# Substitutions in a minibinder against a PaREP1 family protein

The target was a PaREP1 family protein from Acidianus.

Target sequence: MTSIDIPEGIYLELKKKSEISNKPIEDILTDIVLSTLNTEEEIRVLQSLSYEMEKRGDLLEEKGDLVSAGEAYWKSLSFILKAIGLRLGFEISTYQDYFSIIDYLSYKTGRNSLIVDFLNSEKLHGEFHPRPQDDNSFTIRRSHLKTLLTVLRQMITQTEITY

Starting binder sequence: DLDELRRYYGSNPDALPRLRFRLFRYLMRRADGDDDDDDDDDISDDEIEVVLEYMTPEQRKFLRWFMRQHGLPLDDIEALLRR

This is the structural model for those sequences.
């Protein structure tokens, strides 16, 4: 965790954008910074953010905050899928686009397990799915997420993108 | 002018990602049956040809899969991809 002091006028504009978009200020800042990067830089930063969000999920799970942990894990998956999309020349813009990337990767590799792992990982995203009622359900979903993250990170390091 | 576009994107490769984005948005609109011809993000035939010339083999493979998945006619784009 890092912190900085920013001018009050800048903070107020970030808060205004946050309210308009219904997104946390952290997400607004992330989107702004990513928008300034070229494709290769964005891919590298997205991979780094994916690792950081996974670690945040681990910490939150250890503290017993499973709702926040699930959201952090989902962000981790979202960032690595966005990075893979960019390597394919495709910018994820809707929720269905995440599944489209998973479908393609399953088709390309013949690995139906990607689909199963993704469907379980979605359930960590509480806005669309019932919250886990106990630690066992969360543990199962997190296990699928961890497996999926490992596979996706291997795939992106083996993908070549040229102009 | 096709040659002008080739020179522009040859000199400005950082502009290619946005052109690819416009291609996929165009394809998604066709897949959804959207008849709105006034979309500011429309991509011209010459721009389609240029973006396909600069796509990597993996990007082309994904594009073919994407078009097939959405039931789009592959023959038009396949002809351009063979160039």
């Amino acid at each position: 965790m890092t912190s900085i002091d920013i001018p009050e006028g800048i903070y107020l504009e970030l808060k205004k954008k946050s309210e308009i978009s219904n997104k946390p200020i952290e997400d607004i800042l992330t989107d702004i910074v990513l928008s300034t990067l070229n494709t290769e830089e964005e891919i590298r930063v997205l991979q780094s953010l994916s690792y950081e969000m996974e670690k945040r999920g681990d910490l939150l799970e250890e503290k017993g905050d499973l709702v926040s942990a699930g959201e952090a894990y989902w962000k981790s998956l979202s960032f690595i899928l966005k990075a893979i999309g960019l390597r394919l020349g495709f910018e994820i813009s809707t929720y269905q686009d995440y599944f489209s990337i998973i479908d393609y990767l399953s088709y390309k590799t013949g690995r139906n397990s990607l689909i199963v792992d993704f469907l379980n990982s979605e359930k960590l995203h509480g806005e669309f799915h019932p919250r886990p009622q106990d630690d066992n359900s969360f543990t199962i979903r997190r296990s699928h997420l961890k497996t999926l993250l490992t596979v996706l990170r291997q795939m992106i390091t083996q993908t070549e993108i040229t102009y | 002018d096709l040659d002008e576009l080739r020179r522009y994107y040859g000199s400005n490769p950082d502009a290619l990602p946005r052109l690819r984005f416009r291609l996929f948005r165009y394809l998604m609109r066709r897949a959804d049956g959207d008849d709105d011809d006034d979309d500011d993000d429309d991509i011209s035939d010459d721009e389609i040809e240029v973006v396909l010339e600069y796509m990597t083999p993996e990007q082309r493979k994904f594009l073919r899969w994407f078009m097939r998945q959405h039931g789009l006619p592959l023959d038009d784009i396949e002809a351009l991809l063979r160039r």

All structures and binding effects described here are computed predictions, not experimental results.

## Threonine 56 to glutamate

Changing the binder's threonine 56 to glutamate was predicted to be strongly deleterious, and the starting design remained the running best. Thr56, a loop residue, had made no lasting target contact. The mutant could not be placed reliably on the target, leaving the cause unclear.

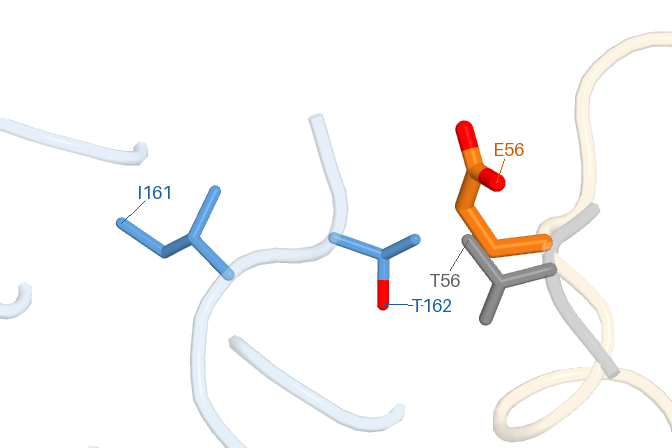
Threonine 56 to glutamate near target Ile161 and Thr162, with the old side chain gray, the new one orange and target residues blue. Throughout, dashed lines are the polar contacts of just the one model drawn; the description keeps to bonds found in a majority of the models.

## Proline 13 to glutamate and glutamate 58 to tryptophan

Together, proline 13 to glutamate and glutamate 58 to tryptophan were predicted to impair binding severely. Pro13 in helix 2 lay outside the interface. Glu58 in helix 4 had touched target Leu88, hydrogen-bonded to Tyr104 and formed a salt bridge with Lys108. Tryptophan may have been too bulky there, but no dependable binding arrangement emerged, and neither substitution was tested alone.

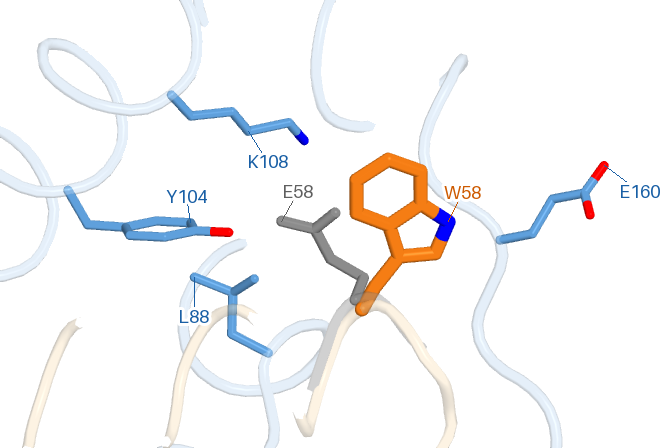
Glutamate 58 to tryptophan, overlaid on the earlier pose beside target Leu88, Tyr104 and Lys108.

## Tyrosine 54 to glutamate and phenylalanine 62 to tryptophan

The mutant combining tyrosine 54 to glutamate with phenylalanine 62 to tryptophan was predicted to be highly deleterious. Tyr54 in helix 3 had no regular target partner, whereas Phe62 in helix 4 nestled among target Leu88, Phe90, Ile101 and Tyr104. A larger ring might have crowded this hydrophobic patch, although the mutant's position was uncertain and either change could have been responsible.

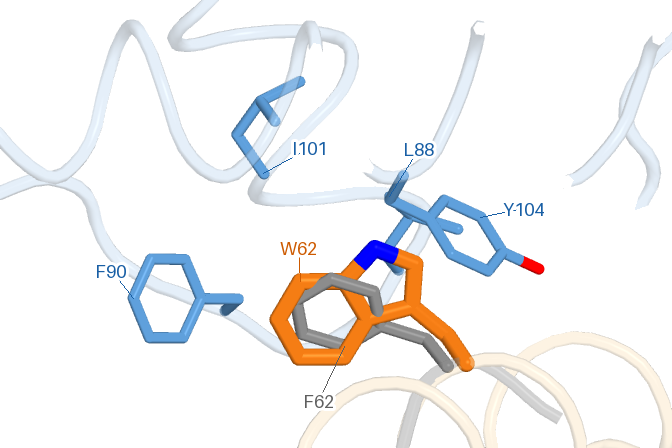
Phenylalanine 62 to tryptophan, overlaid on the earlier pose among target Leu88, Phe90, Ile101 and Tyr104.

## Tyrosine 54 to arginine

A large impairment of binding was predicted for tyrosine 54 to arginine. No lost contact accounted for it, and the complex could not be modelled with confidence. Both charged replacements had now appeared in poor mutants, so Tyr54 may have supported the binder's own fold.

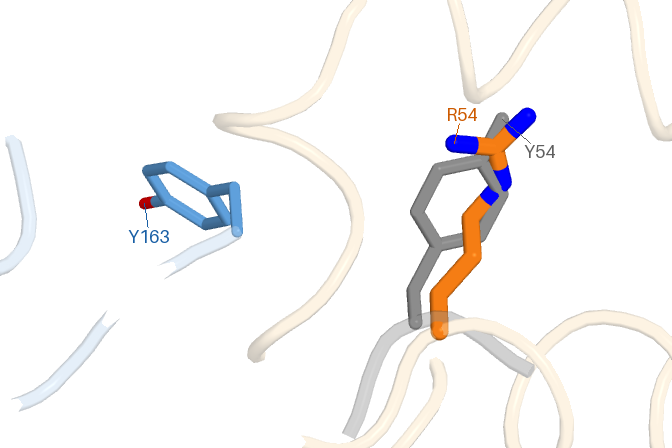
Tyrosine 54 to arginine, overlaid on the earlier pose near target Tyr163.

## Glutamate 58 to alanine

Glutamate 58 to alanine was predicted to be beneficial, and this mutant became the running best. Ala58 gave up the contacts with target Leu88, Tyr104 and Lys108 and rested against Thr162 and Tyr163 instead. A small, helix-favoring side chain may have let the target's C-terminus settle closer. The gain came despite a lost salt bridge and a new, potentially repulsive approach of binder Lys61 to target Lys108.

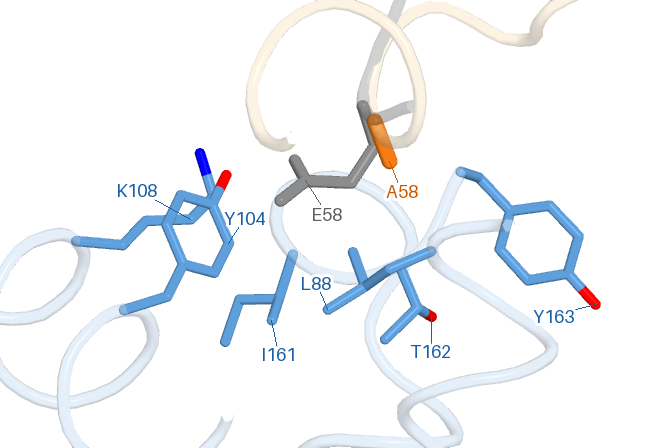
Glutamate 58 to alanine, with target Tyr104, Lys108, Thr162 and Tyr163.

## Phenylalanine 62 to leucine

On its own, phenylalanine 62 to leucine was predicted to impair binding greatly. The ring had spanned target Leu88, Phe90, Ile101 and Tyr104, and without it no reliable placement was found. Leucine is also hydrophobic, so the patch probably required phenylalanine's particular size and flat shape.

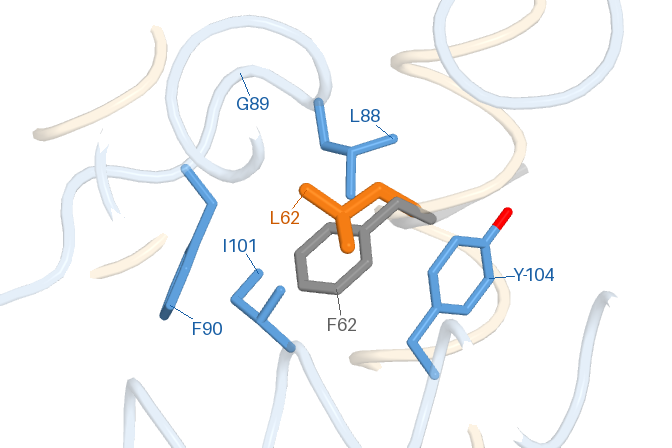
Phenylalanine 62 to leucine, overlaid on the earlier pose among target Leu88, Phe90, Ile101 and Tyr104.

## Phenylalanine 21 to arginine and methionine 28 to lysine

Two helix 2 substitutions, phenylalanine 21 to arginine and methionine 28 to lysine, were predicted to improve binding, and both joined Ala58 in the running best. Arg21 kept its predecessor's contact with target Glu91 and added a salt bridge. Where Met28 had no stable partner, Lys28 lay against target Phe90 and paired with Asp97. Long basic side chains offer both a nonpolar stem and a charged tip, which plausibly suited this surface, though the two contributions were not separated.

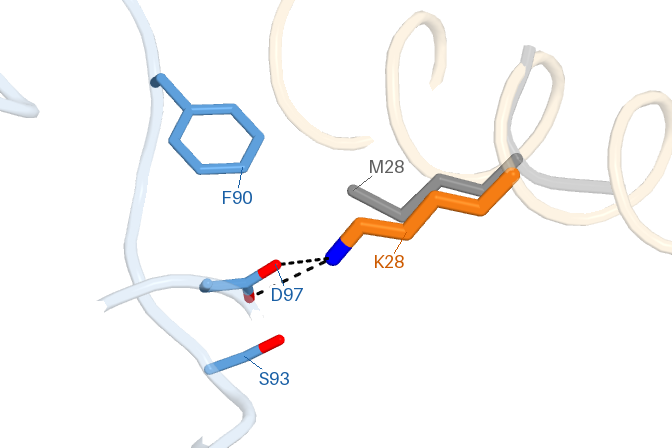
Methionine 28 to lysine, with target Phe90, Ser93 and Asp97.

## Lysine 28 to tyrosine and glutamine 59 to isoleucine

Pairing lysine 28 to tyrosine with glutamine 59 to isoleucine was predicted to be strongly deleterious. The binder adopted a different pose, with Tyr28 leaving target Phe90 and Asp97 for Asp103 and Tyr107. Gln59 in helix 4 had hydrogen-bonded to the backbone of target Arg87 and touched Leu88 and Gly89, while Ile59 met Gln96. Losing a salt bridge and a hydrogen bond together may have unseated the binder.

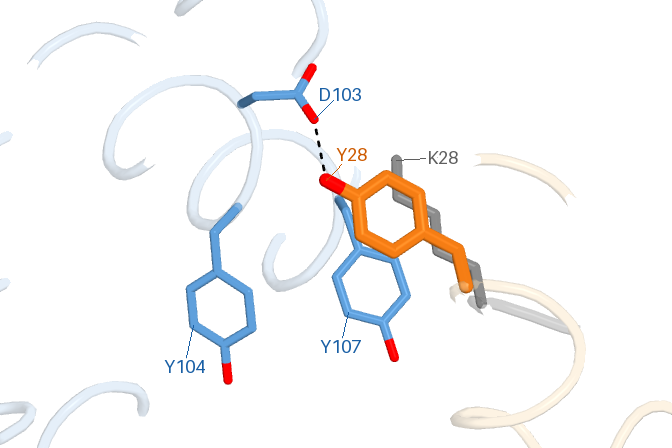
Lysine 28 to tyrosine near target Asp103, Tyr104 and Tyr107, with the earlier binder overlaid on the new pose.

## Arginine 60 to lysine

Arginine 60 to lysine was predicted to be neutral and was not retained. This helix 4 substitution preserved the charge, and neither side chain engaged the target consistently.

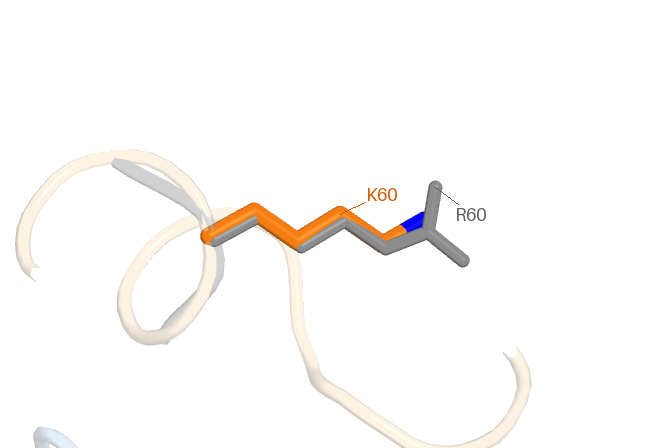
Arginine 60 to lysine, with no target residue close enough to show.

## Phenylalanine 24 to leucine and proline 57 to lysine

Binding was predicted to be much impaired by phenylalanine 24 to leucine combined with proline 57 to lysine. Leu24 in helix 2 still touched target Phe90, but Lys57 only grazed target Tyr163, against which the proline had rested. Poorer packing at either site, or the loss of proline's rigidity early in helix 4, could have contributed.

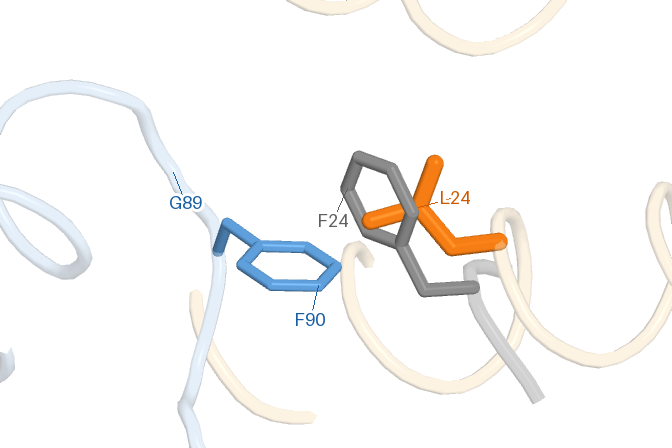
Phenylalanine 24 to leucine beside target Gly89 and Phe90.

## Glutamine 59 to threonine

The single substitution glutamine 59 to threonine was predicted to be highly deleterious. Thr59 still touched target Leu88, but its backbone hydrogen-bond partner shifted from Arg87 to Leu88, and the Gly89 contact disappeared. Threonine and isoleucine are both shorter than glutamine and branched near the backbone, suggesting that this site needed glutamine's reach and its compatibility with a helix.

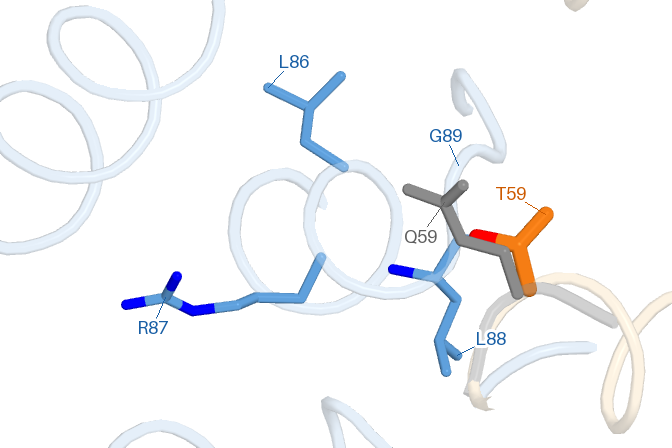
Glutamine 59 to threonine beside target Arg87, Leu88 and Gly89.

## Proline 17 to arginine and lysine 61 to glutamate

Proline 17 to arginine with lysine 61 to glutamate was predicted to be beneficial, and both were carried into the running best. Pro17 in helix 2 had only brushed target Thr39, whereas Arg17 hydrogen-bonded to it and formed salt bridges with Glu42 and Glu91. In helix 4, Glu61 lay against target Tyr104 and turned the like-charge encounter with Lys108 into a salt bridge. Better charge matching at either or both sites probably outweighed the lost contact between binder Arg20 and target Gly89.

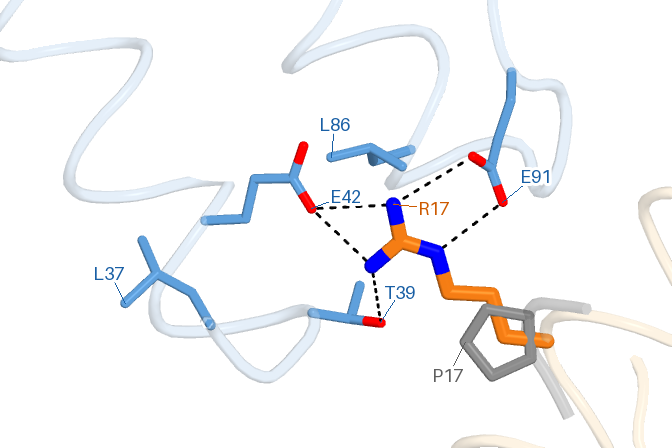
Proline 17 to arginine, with target Thr39, Glu42 and Glu91.

## Aspartate 1 to glycine and aspartate 34 to isoleucine

A neutral effect was predicted for aspartate 1 to glycine plus aspartate 34 to isoleucine, and the running best stood. Both loop positions stayed out of the interface before and after.

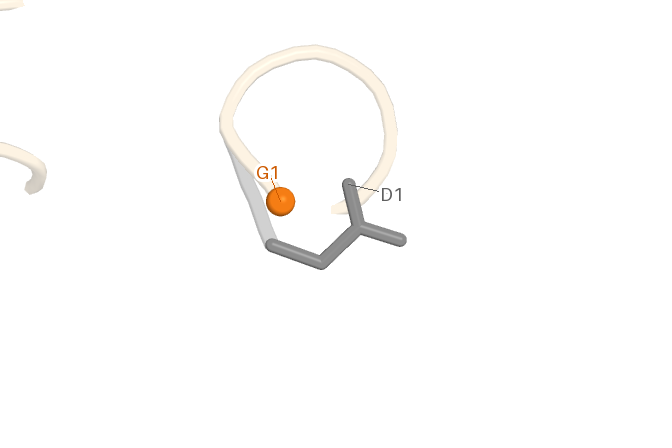
Aspartate 1 to glycine, with no target residue within range.

## Phenylalanine 24 to methionine and glutamine 69 to arginine

Phenylalanine 24 to methionine and glutamine 69 to arginine were jointly predicted to be neutral, so neither was kept. Met24 maintained contact with target Phe90, suggesting that an aromatic ring was not essential here. Position 69 in helix 4, previously unengaged, gained a salt bridge to target Asp103. Binder Lys28 added a hydrogen bond to the target's Glu91 backbone, while binder Arg17 lost its packing against that residue.

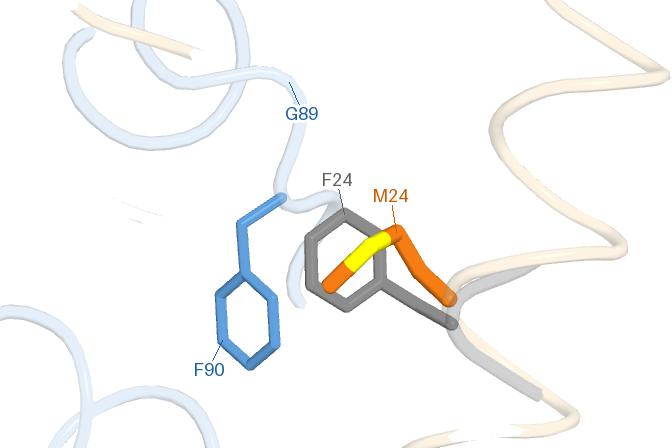
Phenylalanine 24 to methionine beside target Gly89 and Phe90.

## Arginine 17 to methionine and lysine 28 to tyrosine

The combination of arginine 17 to methionine and lysine 28 to tyrosine was predicted to impair binding. Met17 traded its polar interactions with target Thr39, Glu42 and Glu91 for contact with Leu86. Tyr28 left target Phe90 and offered Asp97 a hydrogen bond in place of a salt bridge. Removing both positive charges probably cost more than was recovered by a new backbone hydrogen bond between binder Ala58 and target Tyr163.

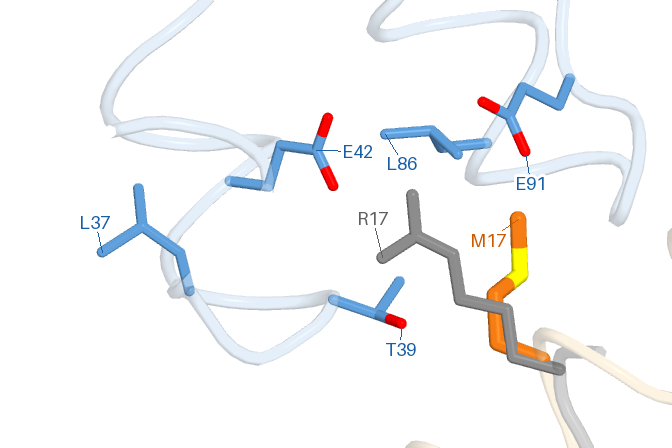
Arginine 17 to methionine, with target Thr39, Glu42, Leu86 and Glu91.

## Glutamine 69 to arginine

Tested alone, glutamine 69 to arginine was predicted to be neutral and was set aside. Arg69 again paired with target Asp103, and binder Ala58 hydrogen-bonded to the target's Tyr163 backbone. A salt bridge may yield little when it barely repays the cost of displacing water and restraining a flexible side chain.

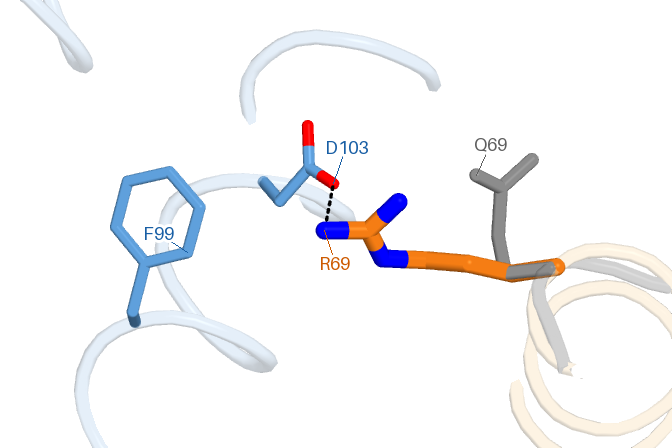
Glutamine 69 to arginine near target Phe99 and Asp103.

## Arginine 17 to asparagine and phenylalanine 62 to tyrosine

Arginine 17 to asparagine together with phenylalanine 62 to tyrosine was predicted to be severely deleterious. Asn17 still hydrogen-bonded to target Thr39 but lost the salt bridges, although binder Arg21 picked up target Glu42. Tyr62 kept the same neighbors as phenylalanine. The missing charge, a hydroxyl forced into a hydrophobic patch, or both may have been responsible.

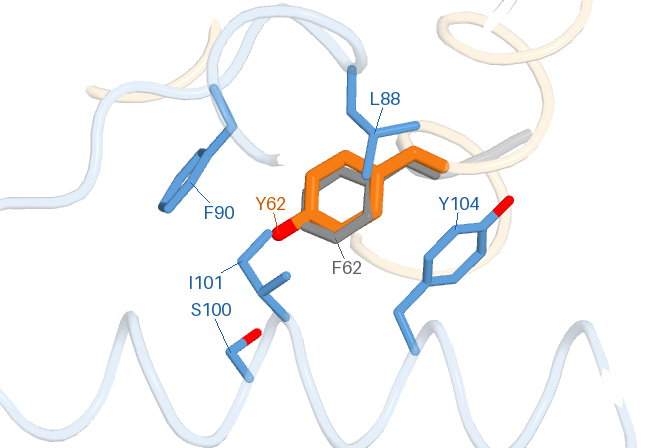
Phenylalanine 62 to tyrosine among target Leu88, Phe90, Ile101 and Tyr104.

## Aspartate 14 to glutamate and glutamine 69 to arginine

Aspartate 14 to glutamate with glutamine 69 to arginine was predicted to leave binding essentially unchanged, and the pair was not adopted. Unlike the shorter aspartate, Glu14 in helix 2 reached target Asn38 and hydrogen-bonded to Thr39. Arg69 once more paired with target Asp103. These extra contacts brought no evident gain.

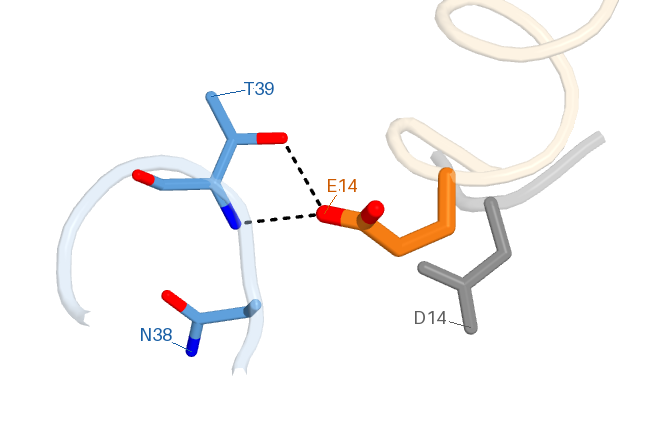
Aspartate 14 to glutamate beside target Asn38 and Thr39.

## The resulting design and the target's preferences

The overall best design carried Arg17, Arg21, Lys28, Ala58 and Glu61. It was predicted to bind far better than the starting design, through a confidently modelled interface.

Final binder sequence: DLDELRRYYGSNPDALRRLRRRLFRYLKRRADGDDDDDDDDDISDDEIEVVLEYMTPAQREFLRWFMRQHGLPLDDIEALLRR

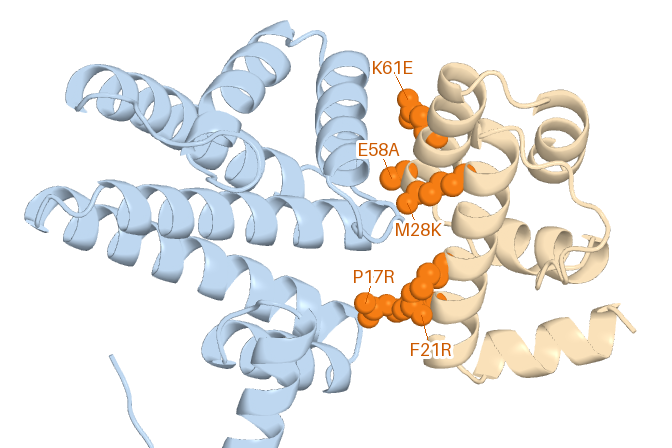
The final complex, with the target pale blue, the binder pale orange and side chains that differ from the start as orange spheres.

The predictions favored a hydrophobic center with matched charges around it. Binder Phe62 covered target Leu88, Phe90, Ile101 and Tyr104, supported by Phe24 and Phe66 against Phe90 and by Trp65 against Ser100, Asp103, Tyr104 and Tyr107. Methionine appeared tolerable at position 24, while positions 65 and 66 were never varied.

Around this center, the predictions favored long basic side chains at binder positions 17, 21 and 28, facing target Glu42, Glu91 and Asp97, and an acidic one at 61, facing Lys108. They also favored a small residue at 58, beside the target's C-terminus, and glutamine at 59, reaching the target's Arg87 backbone.

The clearest changes to avoid, as modelled, were leucine at 62, threonine at 59, arginine at 54 and glutamate at 56, although the last two replaced residues with no lasting target contact. Paired substitutions also argued against enlarging Phe62 or removing the positive charges at 17 and 28.